# Shaping an antibody against ribosomal protein eL38B

The target is eL38B, a protein of the large ribosomal subunit in *Schizosaccharomyces pombe*. The site spans a helix, the loop after it, and neighboring strands and loops.

Target sequence: MPRQVTDIKLFLQLAHRGDATSARVKKNQNKAVKFKLRCSRYLYTLVVADAKKAEKLRQSLPPALTVTEVGKKA

Starting antibody Fv: VH: QVQLVQSGAEVKKPGASVKVSCKAFGYTFTDSVIHWVRQAPGQGLEWVGWIYPGNGRTRYAQKFQGRVTMTRDTSISTAYMELSRLRSDDTAVYYCAREDLRRESIAFDYWGQGTMVTVSS VL: DIQMTQSPSSVSASVGDRVTIACQASQSVLLYLNWYQQRPGKAPQLLIYKASNLHSGVPSRFSGSGSGTDFTLTINSLQPEDFATYYCQQTVKYPFTFGGGTKLEIK

This is the structural model for those sequences.
């Protein structure tokens, strides 16, 4: 089930949770960066409009979390 | 009426293994992460690791990596912790504790009664 | 590892007193700090999560405050059942470390 999160700090707490398995990071055409975090009950989504904040968040994700960068095929 | 019930006390010799069980009652077992925490006599609390019952994924504190194995059986709502190559400094009470995944914060809201594991030569 | 330092290690107080217990983290844990109570011979019980949120069923004489590295647990008007050991715990970074405990004893 998808669930939108608007607080970066909450998103990071969820990423450290025991049921968090993977994350997907996609840069949209409008330059906002969308993060999806797979947990057992919910797929948490966070949209970060500021590219600097998005990069900081990407670098702050726990190393044990499998992170996939989603890009467009050429 | 959430309750975690652990297996009974164990006495082991150095080099042996111990397996402690933790049976969950009163909630959907896969709505939680089960953490294991130990407490040596007269000492504080030490986090050992967790298991997510939904898929069996685990995470262990580095000092236990290679000696601890956490498993579960969802058909009987039971989590297990096995610690191998026991030494005298593994003597402790071992607790299981619940992290409720419906909550958006990490806290251990229900604890088992504890299982004393004594390692003596 | 994030080290959690509690002070004092023990405190002696009377029924009806107000007691404060401090917990300091070696680096910021933001608000992700829990407090647990452990009565002798019993398992720990959750008192406070996310620094200041009272867990269901916990008496209102307990309160928590702080953020970052410095946190306080306050017990107003101590009751006989409050004589126990109190532990703080951070949940921002593995391993999830606990403070060394503060034993609250009857005077």
């Amino acid at each position: 089930m998808p669930r939108q999160v608007t607080d970066i700090k909450l998103f990071l707490q969820l990423a450290h949770r025991g049921d968090a398995t993977s994350a997907r990071v996609k840069k949209n055409q409008n330059k906002a960066v969308k993060f999806k975090l797979r947990c057992s009950r919910y797929l948490y989504t966070l949209v970060v409009a500021d590219a600097k904040k998005a990069e900081k968040l990407r670098q702050s994700l726990p190393p044990a979390l499998t992170v996939t960068e989603v890009g467009k095929k050429a | 009426q959430v309750q975690l019930v652990q297996s009974g006390a164990e006495v082991k010799k150095p080099g042996a293994s111990v397996k402690v069980s933790c049976k969950a009652f009163g909630y959907t077992f896969t709505d939680s992460v089960i953490h294991w925490v130990r407490q040596a006599p007269g000492q504080g609390l030490e986090w050992v690791g967790w298991i997510y019952p939904g898929n069996g994924r685990t995470r262990y504190a580095q000092k236990f990596q290679g000696r601890v194995t956490m498993t579960r059986d969802t058909s009987i709502s039971t989590a297990y912790m096995e610690l191998s190559r026991l030494r005298s400094d593994d003597t402790a009470v071992y607790y299981c504790a619940r992290e409720d995944l419906r909550r958006e914060s990490i806290a251990f809201d229900y604890w088992g009664q504890g299982t004393m594991v004594t390692v003596s030569s | 590892d994030i080290q959690m330092t509690q002070s004092p290690s023990s405190v002696s107080a009377s029924v009806g007193d107000r007691v404060t217990i401090a917990c300091q983290a070696s680096q910021s844990v933001l608000l992700y700090l829990n407090w647990y109570q452990q009565r002798p011979g019993k398992a720990p019980q959750l008192l406070i999560y996310k620094a200041s949120n009272l867990h269901s069923g916990v008496p209102s004489r307990f309160s928590g405050s702080g953020s970052g590295t410095d946190f306080t647990l306050t017990i107003n008007s101590l009751q006989p059942e409050d004589f126990a050991t109190y532990y703080c715990q951070q949940t921002v970074k593995y391993p999830f470390t606990f403070g060394g405990g503060t034993k609250l004893e009857i005077k």

Binder residues carry VH or VL and are numbered sequentially along each chain. Residues without a prefix belong to the target. Every structure and outcome here comes from a computer model's assessment of the interface, and none is measured. Each variant is built on and compared with the template, the best design so far.

## Variant 1

VH V33T + VH I106P + VL V92N scores above the starting design and becomes the template. VL N92 forms hydrogen bonds with Q13, where valine had no lasting contact. Both VH positions give up faint contacts, while VH W50, VH N55 and VH R57 gain a hold on R17 and G18. Closer engagement of this loop may help, but no single substitution can be credited.

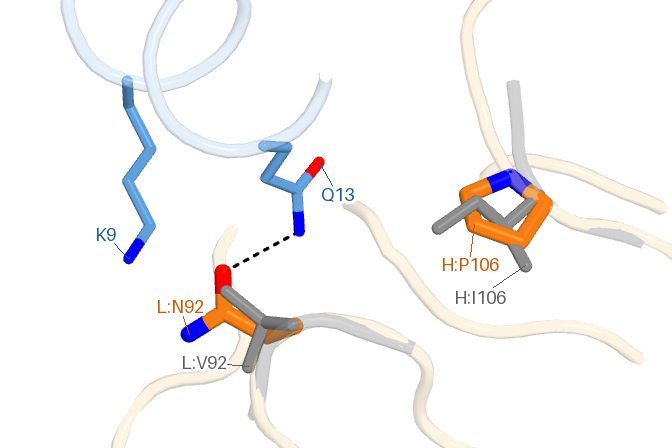
VL V92N and VH I106P near K9 and Q13, with the old binder overlaid on the new pose, old side chains gray, new ones orange and target residues blue. These views use one predicted model apiece and draw its polar contacts as dashes; the discussion ignores those that don't recur across predictions.

## Variant 2

VH T30N + VH L101Q + VL Y32T is probably disfavored, so the template stays. VH Q101 hydrogen-bonds to R17 but lacks leucine's packing against it, and the loop contacts gained in variant 1 disappear. Those losses may outweigh new hydrogen bonds, including one from VL T32 to Q13. VH position 30 loses only a glancing touch on S40.

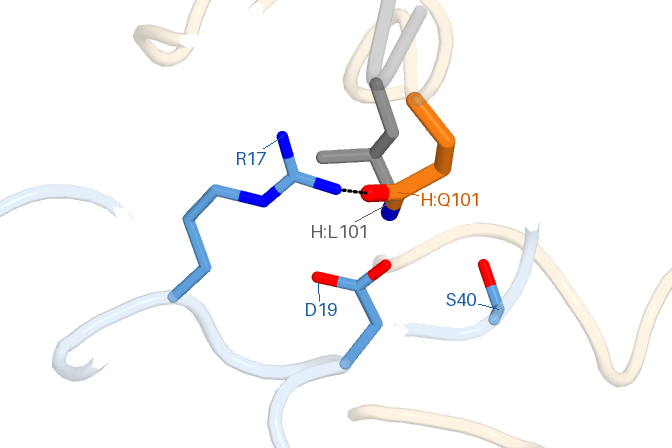
VH L101Q beside R17, D19 and S40.

## Variant 3

VH S105K + VL N53T + VL N92V is predicted to be tolerated, with no gain, and is not kept. The first two positions make no stable target contact. VL V92 trades hydrogen bonds with Q13 for packing against K9, suggesting that those bonds are replaceable.

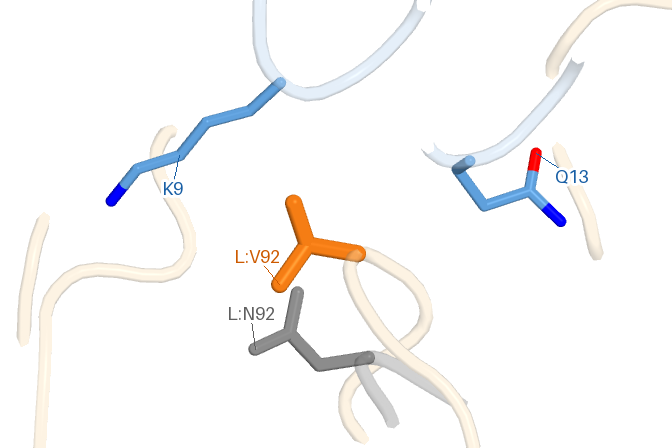
VL N92V with K9 and Q13.

## Variant 4

The calculation favors VH R103F + VL V29D, and both are carried forward. VL D29 forms a salt bridge with K9, which valine did not engage. VH F103 retains the hydrogen bond to R17, made through its own backbone. Charge pairing may contribute, as may new packing of VH E104 on Y44 and VH P106 on Q13.

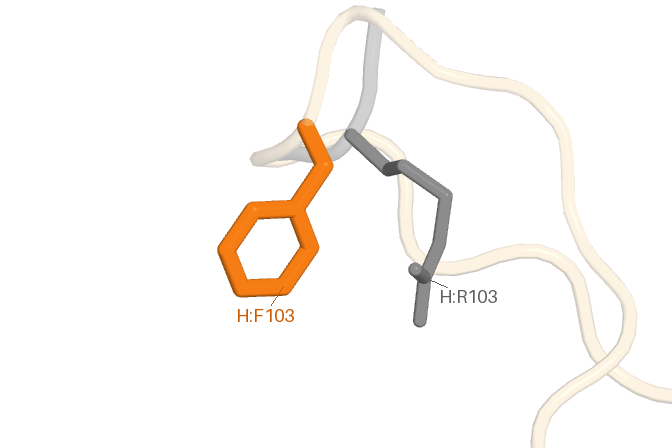
VH R103F, with no target residue near enough to draw.

## Variant 5

VH R57Y + VH R102K scores far below the template and is discarded. Previously, VH R57 hydrogen-bonded to the backbone of G18 and A20, and VH R102 rested against R41. Tyrosine cannot reproduce arginine's array of hydrogen-bond donors, a possible cause, but the model cannot place this variant reliably enough to tell.

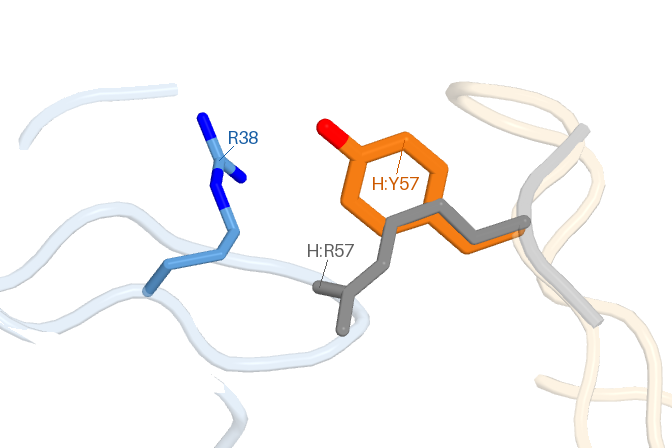
VH R57Y and R38, with the old binder overlaid on the new pose.

## Variant 6

VL D29R + VL N92V scores level with the template, which stays. The salt bridge to K9 gives way to neighboring positive charges, while VL position 92 still only grazes Q13. VH E104 also loses its salt bridge with R3. New hydrogen bonds from VH R102 to R3 and VL Y32 to D7 may compensate.

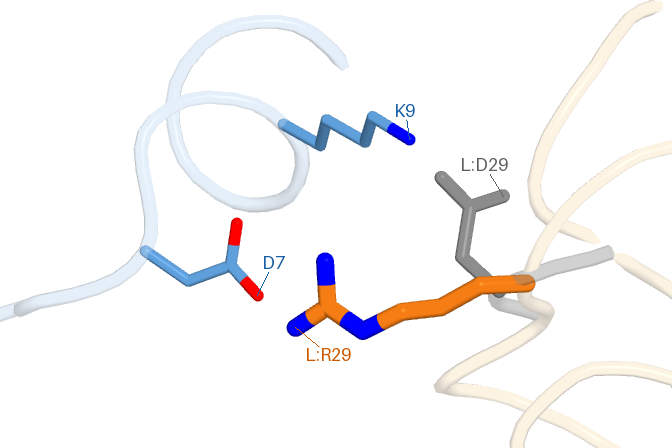
VL D29R alongside D7 and K9.

## Variant 7

VH E99D is predicted to be damaging and is dropped. Shortening the acid removes a marginal contact with R17. Elsewhere, hydrogen bonds from VH L101 to R17 and VH R57 to A20 vanish, while the third VH binding loop forms new ones with R41 and Y42. This rearrangement may be the cost.

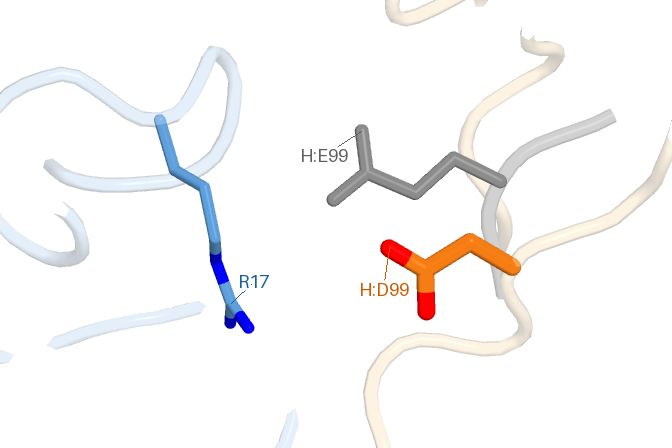
VH E99D next to R17.

## Variant 8

VH W50Y + VH N55S + VL Y32Q comes out about even and is not adopted. VH Y50 exchanges packing on R17 for hydrogen bonds to the backbone of H16 and G18. The shorter VH S55 loses its bond to G18, and VL Q32 only brushes L10 and Q13, where tyrosine packed. Gains and losses seem to cancel.

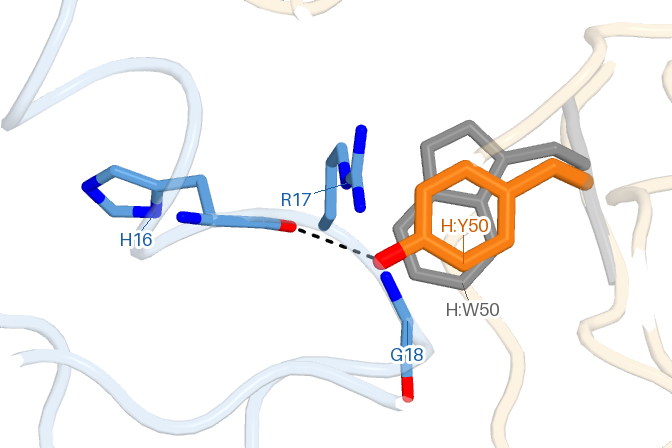
VH W50Y with H16, R17 and G18.

## Variant 9

VH E104I + VH P106L is disfavored by the calculation, leaving the template unchanged. VH I104 preserves packing on L10, L14 and Y44 but cannot pair with the charge of R3. VH L106 lies against Q13 as proline did. Backbone hydrogen bonds to R17 also disappear, so both lost charge and altered loop shape are plausible causes.

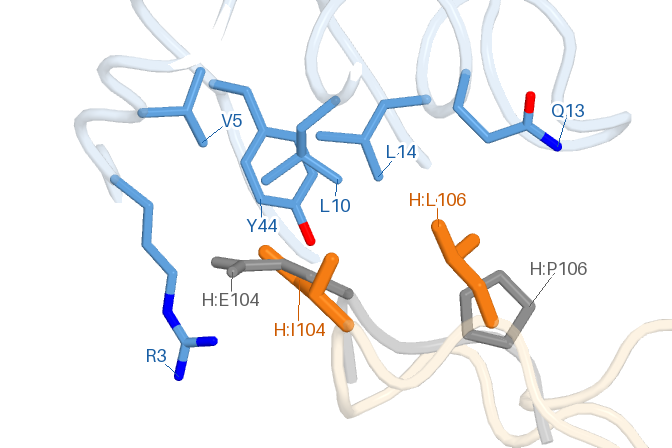
VH E104I and VH P106L among R3, V5, L10, Q13, L14 and Y44.

## Variant 10

VL A51D + VL N53T is predicted to be advantageous and gives the new template. Neither position has a persistent target contact before or after, so contacts do not explain the gain. Extra negative charge might suit this basic target, but that is conjecture.

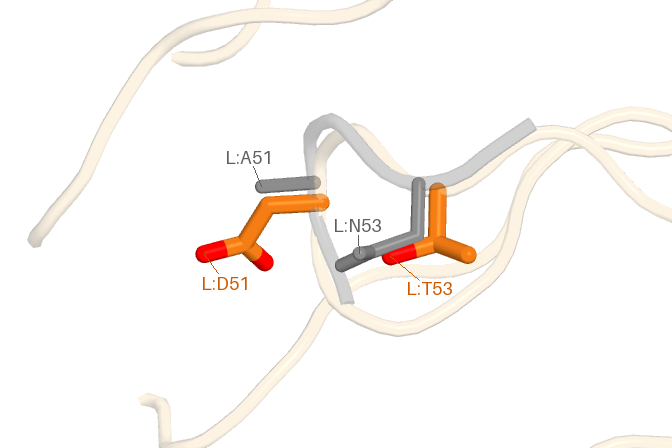
VL A51D and VL N53T, with no target residue within drawing range.

## Variant 11

VH R57N + VH E104L scores below the template and is set aside. VH N57 bonds to the backbone of G18, whereas arginine reached A20. VH L104 packs against L10, L14 and Y44 but forfeits the salt bridge with R3. Either loss could matter.

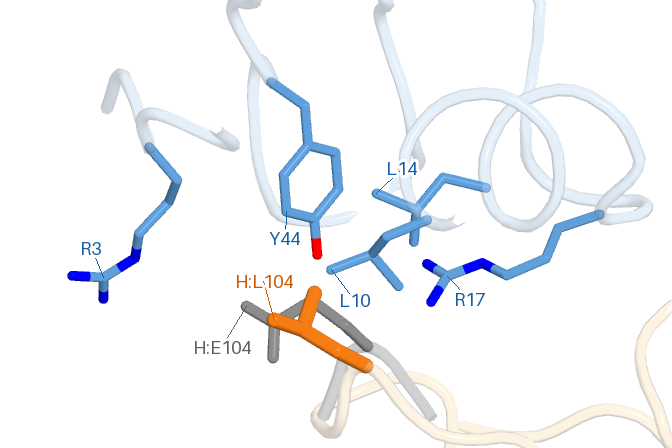
VH E104L amid R3, L10, L14, R17 and Y44.

## Variant 12

VH E99D, tried on the current template, scores slightly above it and is kept. The faint R17 contact goes again, this time without the wider rearrangement of variant 7. The two templates differ only by VL A51D + VL N53T, so the effect may depend on context, though the contacts offer no reason for the small gain.

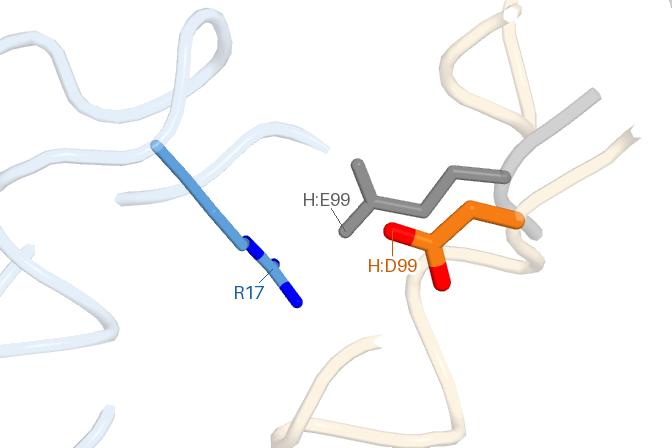
VH E99D and nearby R17.

## Variant 13

VL L31K + VL Y94T is predicted to be tolerated but brings no advantage, so the template stands. VL K31 replaces leucine's packing on K9, L10 and Q13 with a salt bridge to D7 and a backbone hydrogen bond to Q13, apparently an even trade. VL position 94 loses a light touch on H16.

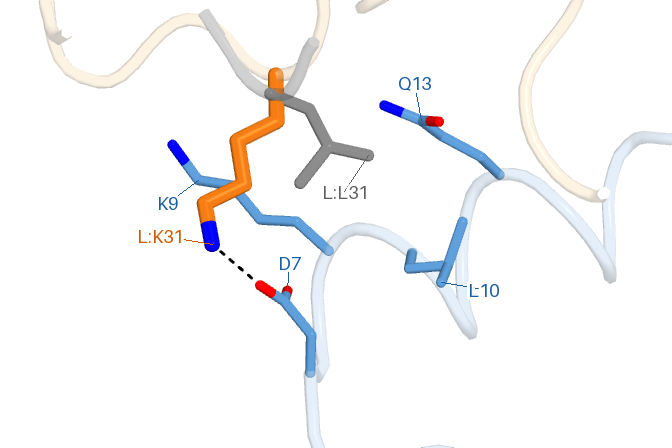
VL L31K with D7, K9, L10 and Q13.

## Variant 14

VH L101I + VH E104F is strongly disfavored by the calculation and is rejected. VH I101 keeps its backbone bond to R17 but stops packing against it. VH F104 contacts R3, V5, L14 and Y44 without forming a salt bridge. The VH D31 bridge to R41 and the VH N55 bond to G18 also disappear, suggesting that the new shapes disturb the wider fit.

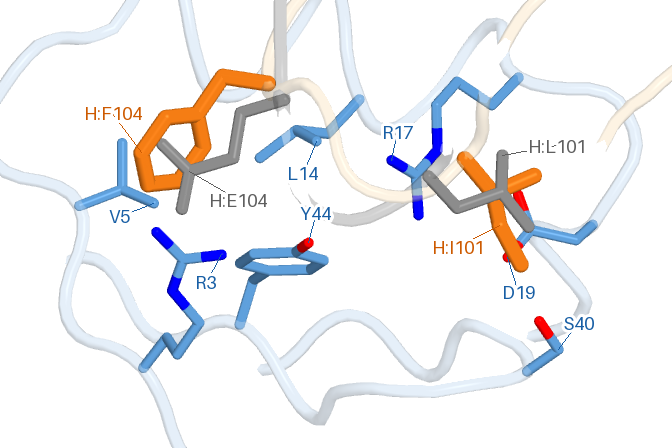
VH E104F and VH L101I with R3, V5, L14, R17, D19, S40 and Y44.

## The resulting design

Variant 12 is the best overall and scores far above the start, with moderate confidence in its predicted interface. It carries VH V33T + VH E99D + VH R103F + VH I106P + VL V29D + VL A51D + VL N53T + VL V92N.

Final sequence: VH: QVQLVQSGAEVKKPGASVKVSCKAFGYTFTDSTIHWVRQAPGQGLEWVGWIYPGNGRTRYAQKFQGRVTMTRDTSISTAYMELSRLRSDDTAVYYCARDDLRFESPAFDYWGQGTMVTVSS VL: DIQMTQSPSSVSASVGDRVTIACQASQSDLLYLNWYQQRPGKAPQLLIYKDSTLHSGVPSRFSGSGSGTDFTLTINSLQPEDFATYYCQQTNKYPFTFGGGTKLEIK

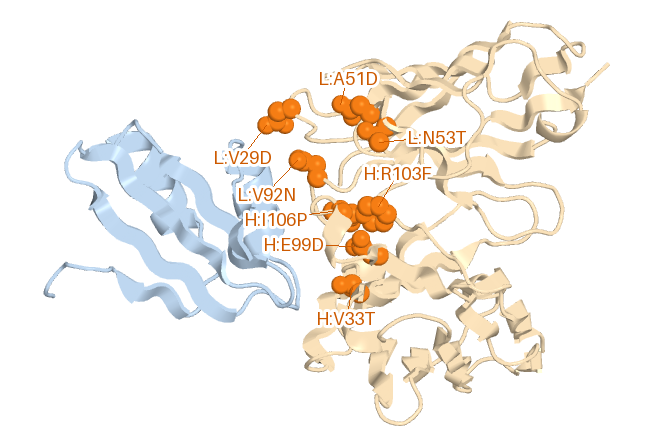
The final complex, with the target pale blue, the binder pale orange and side chains that differ from the start as orange spheres.

## What this target wants

The predictions favor a close hold on the loop from R17 to A20. Aromatic VH W50 and VH Y52 pack against it, leucine at VH 101 fits against R17 and D19, and VH N55 and the long VH R57 supply hydrogen bonds to its backbone.

Around that loop, the favored design meets positive charges with acids: VH D31 with R41, VL D29 with K9 and VH E104 with R3. Glutamate seems well suited to VH 104 because it also packs against L14 and Y44. Still, the K9 and R3 bridges can be lost without a predicted penalty when other contacts form. The VL contacts along the helix look adaptable, with VL 31 accepting leucine or lysine in the combinations tried.

The predictions argue against hydrophobic replacements for VH E104 and against replacing VH R57 or VH L101. All such variants score lower, one only probably, but each carries several substitutions, so the share of each position remains an inference.